The target is a bacterial carrier domain-containing protein: MHDQLLALITGVVEELNERRSEKIPTEDLPGVVLYGDAGVFDSMHLVNFLALVEEALEDEFDVEISLTSEKAVSRRVSPFSSVRRLIDFIDEEMRLAAAS

The starting binder is an antibody Fv: VH: EVQLQQSGPGLVKPSQTLSLTCAISGDSSELLEVQDNWIRQSPSRGLEWLGRTFYSRYEGNDYAVSVKSRITINPDTSKNQFSLQLNSVTPEDTAVYYCARQFGDEDIDDDDEDESVWGQGTMVTVSS VL: QAVVTQPASVSGSPGQSITISCTGTSSNVVGGDLVSWYQQHPGKAPKLIIYEGKPANSGISYRFSGSKSGNTASLTISGLQAEDEANYYCSSFLLIESFGGGTKVTVL

Folding the sequences together gives this model.
Amino acid sequence: MHDQLLALITGVVEELNERRSEKIPTEDLPGVVLYGDAGVFDSMHLVNFLALVEEALEDEFDVEISLTSEKAVSRRVSPFSSVRRLIDFIDEEMRLAAAS
Amino acid sequence: EVQLQQSGPGLVKPSQTLSLTCAISGDSSELLEVQDNWIRQSPSRGLEWLGRTFYSRYEGNDYAVSVKSRITINPDTSKNQFSLQLNSVTPEDTAVYYCARQFGDEDIDDDDEDESVWGQGTMVTVSS
Amino acid sequence: QAVVTQPASVSGSPGQSITISCTGTSSNVVGGDLVSWYQQHPGKAPKLIIYEGKPANSGISYRFSGSKSGNTASLTISGLQAEDEANYYCSSFLLIESFGGGTKVTVL
Repeated sequence: MHDQLLALITGVVEELNERRSEKIPTEDLPGVVLYGDAGVFDSMHLVNFLALVEEALEDEFDVEISLTSEKAVSRRVSPFSSVRRLIDFIDEEMRLAAAS
Repeated sequence: EVQLQQSGPGLVKPSQTLSLTCAISGDSSELLEVQDNWIRQSPSRGLEWLGRTFYSRYEGNDYAVSVKSRITINPDTSKNQFSLQLNSVTPEDTAVYYCARQFGDEDIDDDDEDESVWGQGTMVTVSS
Repeated sequence: QAVVTQPASVSGSPGQSITISCTGTSSNVVGGDLVSWYQQHPGKAPKLIIYEGKPANSGISYRFSGSKSGNTASLTISGLQAEDEANYYCSSFLLIESFGGGTKVTVL
């Protein structure tokens, strides 16, 4: 699952990079900080990125996961501190949805 | 210059639907680069974000949990407007309602443009 | 509940510097550098003055600055002037925008 999620997020980042003046580096994408001091996004662009990831998850896995919910905000470790953290959060949410 | 002009009634009876419209002028930004929001303000609740619409999301809006069951935000891009509907209002919904357009750092071609533009506010009283 | 908290009031004399704090209620809420600040005079809409740690535009007075340390963001107003008397709100705009309760600044 982790490799599939990385491929999915890589596709979204490559789409955004077609329109960005400063490209998001993809050489070590799991280590890229999404939001914060060293983050590649401000809050408006982070929300747009998350919406694209949500659409890609629905398209590929037929799941409806909200990445902009209170659940994401309330986590002890921010899912937006790196792409790897975001993948961990999505993987956990997908496992919880399958168990219900 | 971007301007947001609000319209809608100032008095609504309990159990009815509150409807407000925000008209946007002077903005040439791509819709993918903006987000449109509704916020309200009351003495008891302070500033309260109600929801936003994303133009890059198919049928997607984000709503505050406190109003999620009663709220709808509808963009009308052909009229350059977006609306708020809040169903089943009570006196606790009495507030000044604002619309706002948010731009990101990379959405503004001019370095002097605001990152956020707000409407003038609409005082809405919910009372019998 | 509010995700961020502010003091109810702060006061200072003309020419002094004052600082308004904005503290997250959980350890990862504020992010520090990405808190925004709004100024609101009576009867007016809030005006964005600091967007996620930076002046909202080139017209914002240099007297306003945002900073962070740990889970607390701060707005500093230097050279306090009578027109700075207003309510100031911080917001955490990360996922669900959450405003602080506001801080009334009084200029003595």

Binder residues carry H: or L: for the heavy or light chain, target residues have no prefix, and numbering is sequential along each chain. Every structure here is predicted, and every effect comes from comparing computed interfaces rather than from measurement.

At the start, the heavy chain meets the helical residues Met44, His45, Val47 and Asn48. The light chain covers Tyr35, Gly36 and Phe80 in the neighbouring loops and hydrogen bonds to Asp42 and Ser43. Each mutant is compared with the parent sequence, meaning the best design so far.

When it comes to L:Leu34 to Ala with L:Glu52 to Gln, predicted binding gets far worse. In the parent, the leucine rests against Tyr35 and Gly36, and the glutamate hydrogen bonds to the side chain and backbone of Ser43. The mutant cannot be placed reliably, so reduced packing, a weaker hydrogen bond acceptor or both could be responsible.

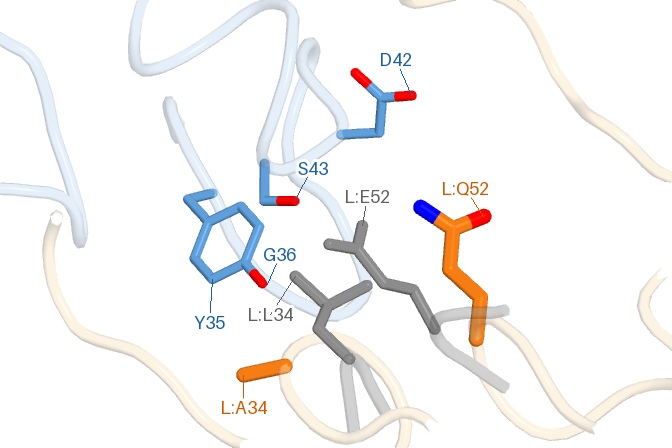
L:Leu34 to Ala and L:Glu52 to Gln overlaid on the parent pose, with old side chains gray, new ones orange, and target Tyr35, Gly36, Asp42 and Ser43 blue. Each close-up shows one of several predicted models, with close polar atoms joined by dashes; some don't hold up in repeat predictions, and the text doesn't count them.

Introducing H:Leu32 to Phe and L:Tyr51 to Asp is expected to lower binding sharply. H:Leu32 bonds to Asn48 through its backbone, while L:Tyr51 packs against and hydrogen bonds to Asp42. No dependable pose emerges. An aspartate might repel Asp42, though the phenylalanine could also contribute.

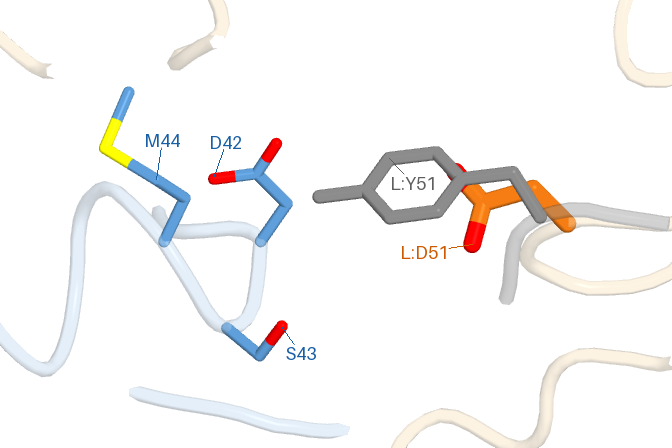
L:Tyr51 to Asp overlaid on the parent pose, beside Asp42, Ser43 and Met44.

The outcome of H:Gln35 to His is a predicted gain in binding. Glutamine touches Met44 and bonds to its backbone. Histidine gives up that bond, but lies against both Met44 and Val47 and hydrogen bonds to Asn48. A compact ring with polar nitrogens seems to suit this partly greasy, partly polar surface. Nearby, H:Glu33 gains a bond to Asn48 and H:Gln102 meets Met44, while H:Asp105 releases Asp42. This becomes the parent sequence.

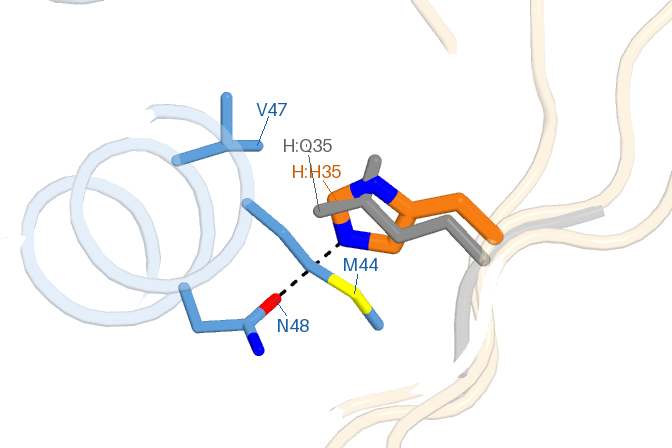
H:Gln35 to His, with Met44, Val47 and Asn48.

The mutant combining H:His35 to Arg and H:Ser56 to Thr, modelled with the target, is seemingly a far weaker binder. Both original residues contact Asn48, and the mutant has no trustworthy pose. The long, charged arginine may not fit where histidine meets Met44 and Val47, but its effect cannot be separated from the threonine's.

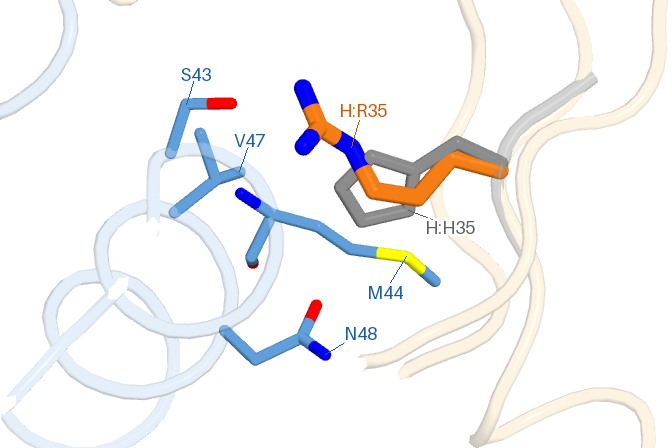
H:His35 to Arg overlaid on the parent pose, near Met44, Val47 and Asn48.

For L:Asp33 to Ser with L:Phe93 to Gly, the prediction is little change in affinity. L:Asp33 only grazes Tyr35 and Asp37, and serine still brushes Tyr35. Glycine removes the ring's packing against Tyr35, Ser43 and Val47, perhaps offset by new contacts from H:Asp105 to His45 and L:Leu95 to Val47. Neither mutation is kept.

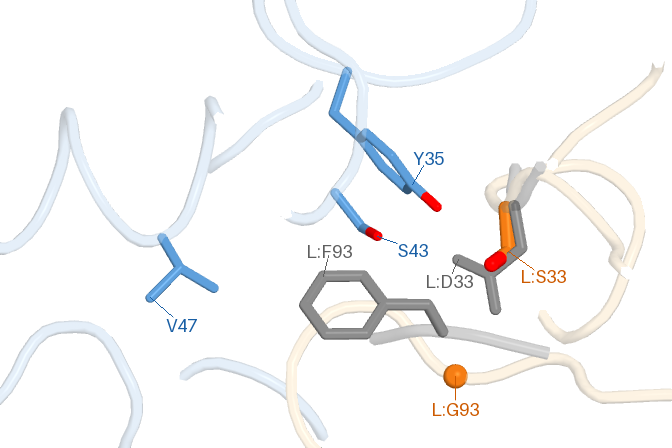
L:Phe93 to Gly and L:Asp33 to Ser, with Tyr35, Ser43 and Val47.

With H:Phe54 to Tyr, computed binding stays about where it was. The ring keeps Val47 but loses Ala51, and the added hydroxyl finds no partner on the target. Phenylalanine stays.

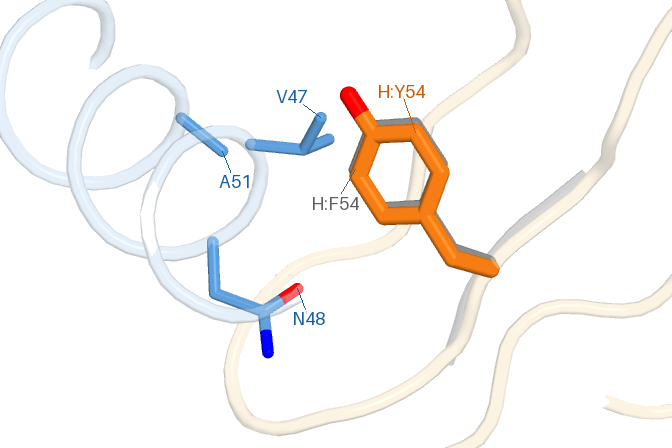
H:Phe54 to Tyr, with Val47, Asn48 and Ala51.

Introducing L:Asp33 to Tyr is predicted to leave binding intact. Even this large ring only skims Tyr35, which suggests a peripheral position. The parent sequence is unchanged.

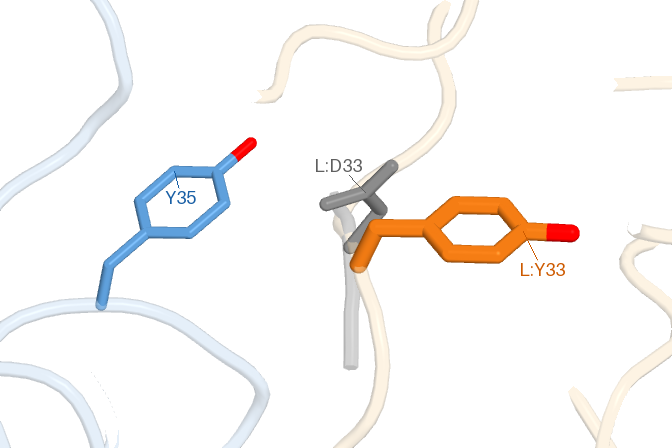
L:Asp33 to Tyr, beside Tyr35.

The outcome of H:Glu30 to Thr is no real change in modelled binding. Neither residue holds a lasting contact with the target. The pose nevertheless shifts, parting H:Glu33 from Asn48, H:Phe54 from Val47 and H:Asp62 from Thr68. The contacts do not explain why this costs so little, and the mutation is dropped.

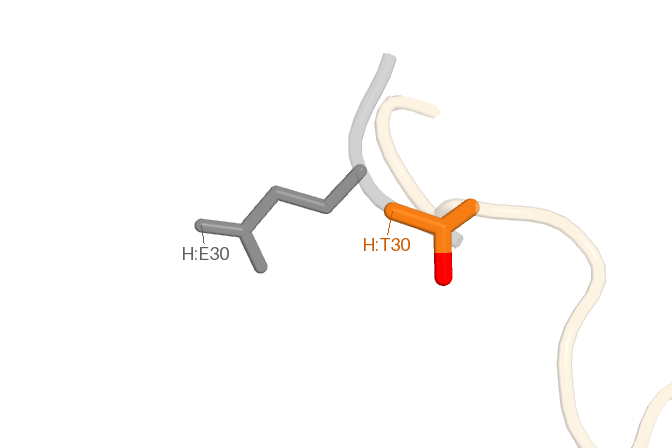
H:Glu30 to Thr, with the parent binder overlaid on the new pose.

The mutant pairing H:Arg52 to Tyr with H:Tyr58 to Gln is, as modelled, a weaker binder. The new tyrosine packs against Val47 as arginine does, and glutamine keeps the Glu55 contact while adding a hydrogen bond to it and touching Ala51. However, H:Asp62 loses its bond to Thr68. That loss is tolerated in the previous mutant, so the cause remains unclear.

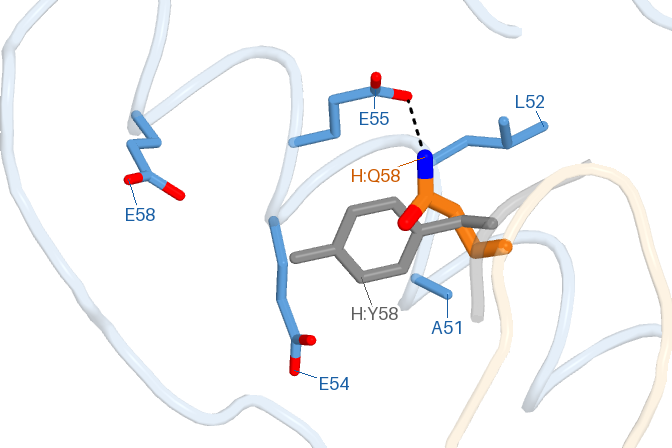
H:Tyr58 to Gln, with Ala51, Glu54, Glu55 and Glu58.

For H:Gly60 to Lys, the prediction is an affinity gain. Glycine makes no stable contact, whereas lysine reaches across Ala51 to form a salt bridge with Glu54. Its hydrocarbon stem and positive tip appear well matched to this acidic stretch of helix. H:Ser56 and H:Arg57 also engage Glu55, although H:Glu33 loses its bond to Asn48. The lysine joins H:His35 in the parent sequence.

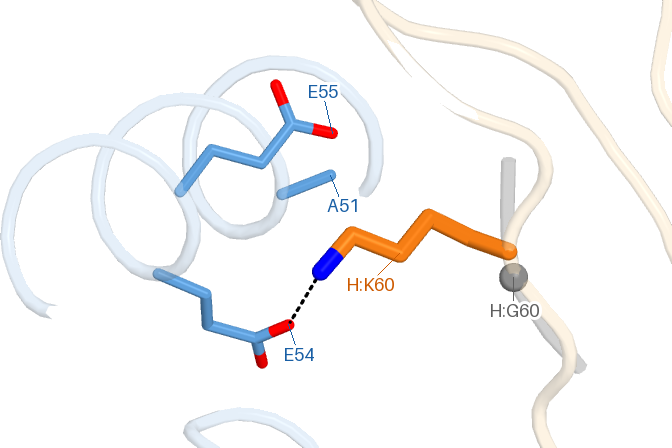
H:Gly60 to Lys, with Ala51, Glu54 and Glu55.

When it comes to H:Ser56 to Val, predicted binding holds roughly steady. Valine exchanges serine's hydrogen bond to Glu55 for packing against Asn48 and Leu52, and H:Glu33 regains Asn48. The trade appears even, and serine is retained.

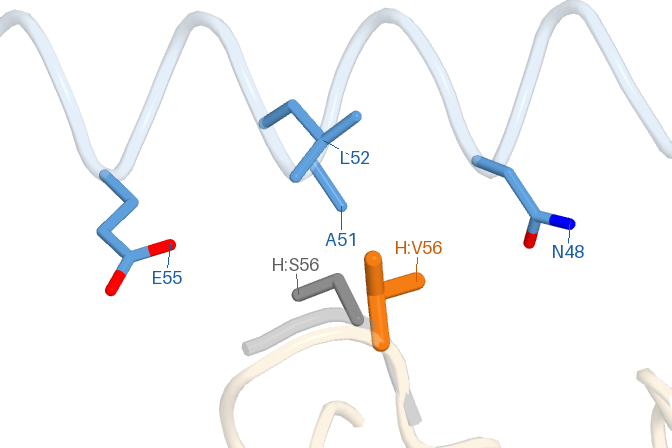
H:Ser56 to Val, with Asn48, Leu52 and Glu55.

Introducing L:Leu34 to Pro is expected to leave binding much the same. Proline still covers Tyr35 and Gly36, but the backbone bond to Tyr35 disappears, as does a bond from L:Asp33. In possible compensation, L:Tyr51 bonds to Ser43 and L:Glu52 no longer sits close to the like-charged Asp42. Leucine stays.

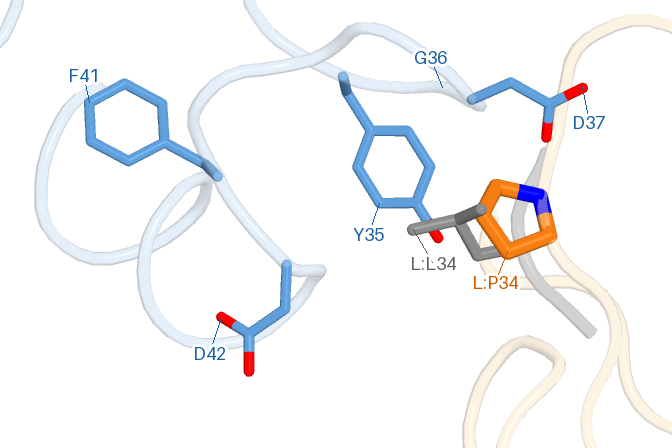
L:Leu34 to Pro, with Tyr35, Gly36 and Asp42.

The outcome of H:Arg52 to Lys with L:Asn28 to Ala is no real change in computed binding. Lysine keeps the positive charge but only just reaches Val47, where arginine packs. Neither light-chain residue contacts the target consistently, and elsewhere L:Ile96 picks up Glu70. The pair is not carried forward.

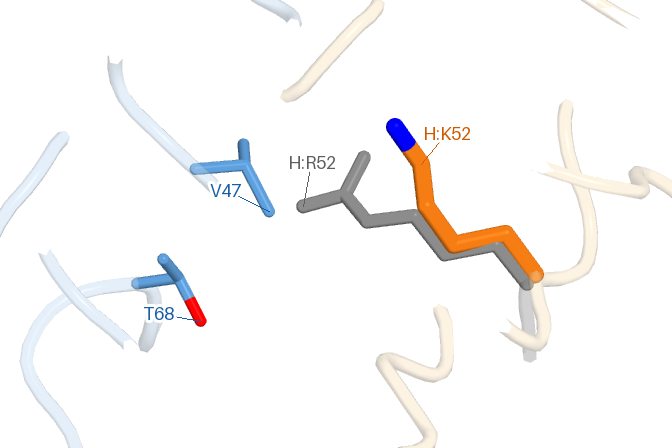
H:Arg52 to Lys, with Val47 and Thr68.

The mutant carrying H:Arg52 to Ala and L:Tyr51 to Phe, modelled in the complex, is seemingly a weaker binder. Alanine no longer reaches Val47, and phenylalanine still lies against Asp42 but lacks the hydroxyl to bond with it. H:Ser56 and H:Arg57 also lose contacts with Glu55. Either mutation could account for the decline.

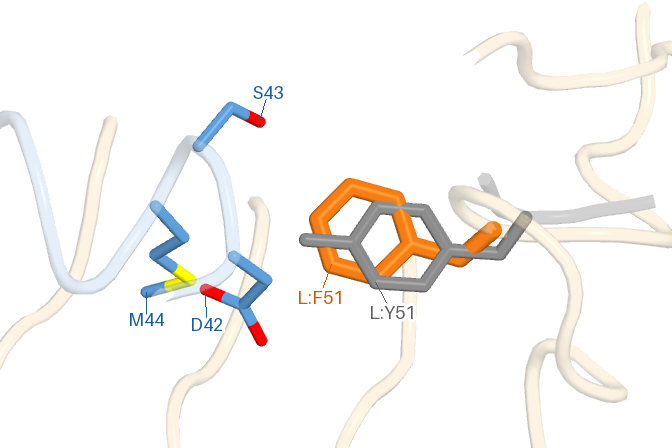
L:Tyr51 to Phe, with Asp42, Ser43 and Met44.

For H:Tyr58 to Arg with L:Phe93 to Asn, the prediction is higher affinity. Arginine preserves the packing against Glu55 and adds salt bridges to Glu58 and Asp59. Asparagine merely brushes Tyr35 and Ser43, giving up the ring's packing there and on Val47. Elsewhere, H:Glu33 engages Arg19 and Asn48, and L:Leu95 meets Leu46. Charge pairing is a plausible explanation, but neither mutation is tested alone. Both enter the parent sequence.

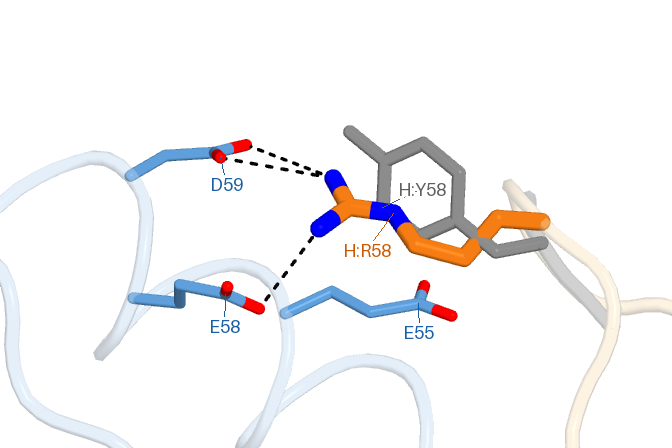
H:Tyr58 to Arg, with Glu55, Glu58 and Asp59.

Now, with L:Leu95 to Phe, predicted binding gets worse. Leucine sits among Leu46, Thr68, Val73 and Phe80. Phenylalanine keeps these neighbours and adds Val47, yet H:Arg57 loses its salt bridge to Asp59. The larger ring may nudge the binder out of position, so that extra contact here carries a cost elsewhere.

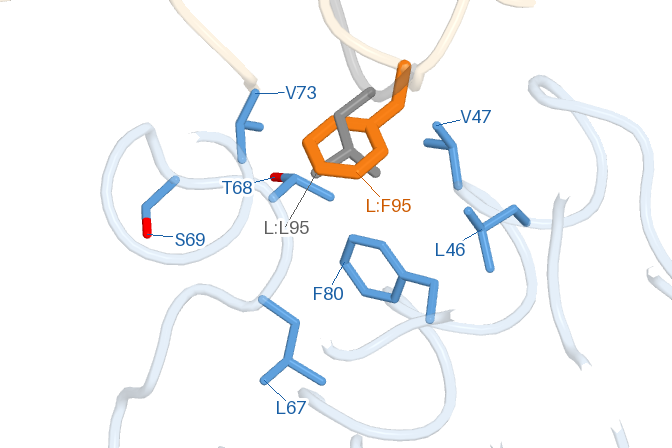
L:Leu95 to Phe, with Leu46, Val47, Thr68, Val73 and Phe80.

The best design overall carries H:Gln35 to His, H:Tyr58 to Arg, H:Gly60 to Lys and L:Phe93 to Asn. It is predicted to bind far better than the starting antibody, through a confidently modelled interface.

Its sequence is: VH: EVQLQQSGPGLVKPSQTLSLTCAISGDSSELLEVHDNWIRQSPSRGLEWLGRTFYSRREKNDYAVSVKSRITINPDTSKNQFSLQLNSVTPEDTAVYYCARQFGDEDIDDDDEDESVWGQGTMVTVSS VL: QAVVTQPASVSGSPGQSITISCTGTSSNVVGGDLVSWYQQHPGKAPKLIIYEGKPANSGISYRFSGSKSGNTASLTISGLQAEDEANYYCSSNLLIESFGGGTKVTVL

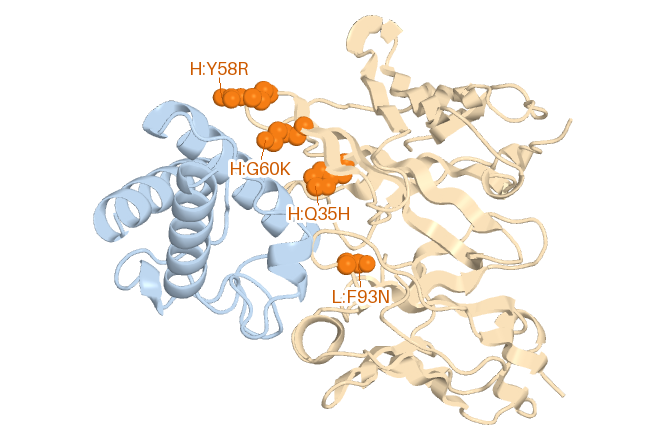
The final complex, with the target pale blue, the binder pale orange and the changed side chains as orange spheres.

Against this target, the predictions favor long, positive side chains in CDR-H2, facing the acidic helix. H:Lys60 pairs with Glu54, H:Arg58 with Glu58 and Asp59, and H:Arg57 with Glu15 and Asp59. They also favor a compact, polar ring at H:35, where histidine spans Met44, Val47 and Asn48, with H:Arg52 and an aromatic residue at H:54 helping to cover Val47.

On the light chain, the favored design keeps L:Tyr51 and L:Glu52 as hydrogen bond partners for Asp42 and Ser43. It covers Tyr35 and Gly36 with a nonpolar side chain at L:34 and places leucine at L:95 among Leu46, Val73 and Phe80. Positions H:30, H:56, L:33 and L:93 appear more forgiving.

The predictions argue directly against enlarging L:Leu95 to Phe. Arginine at H:35, alanine or tyrosine at H:52, alanine at L:34, glutamine at L:52 and replacement of L:Tyr51 also deserve caution, although each is seen only alongside another mutation.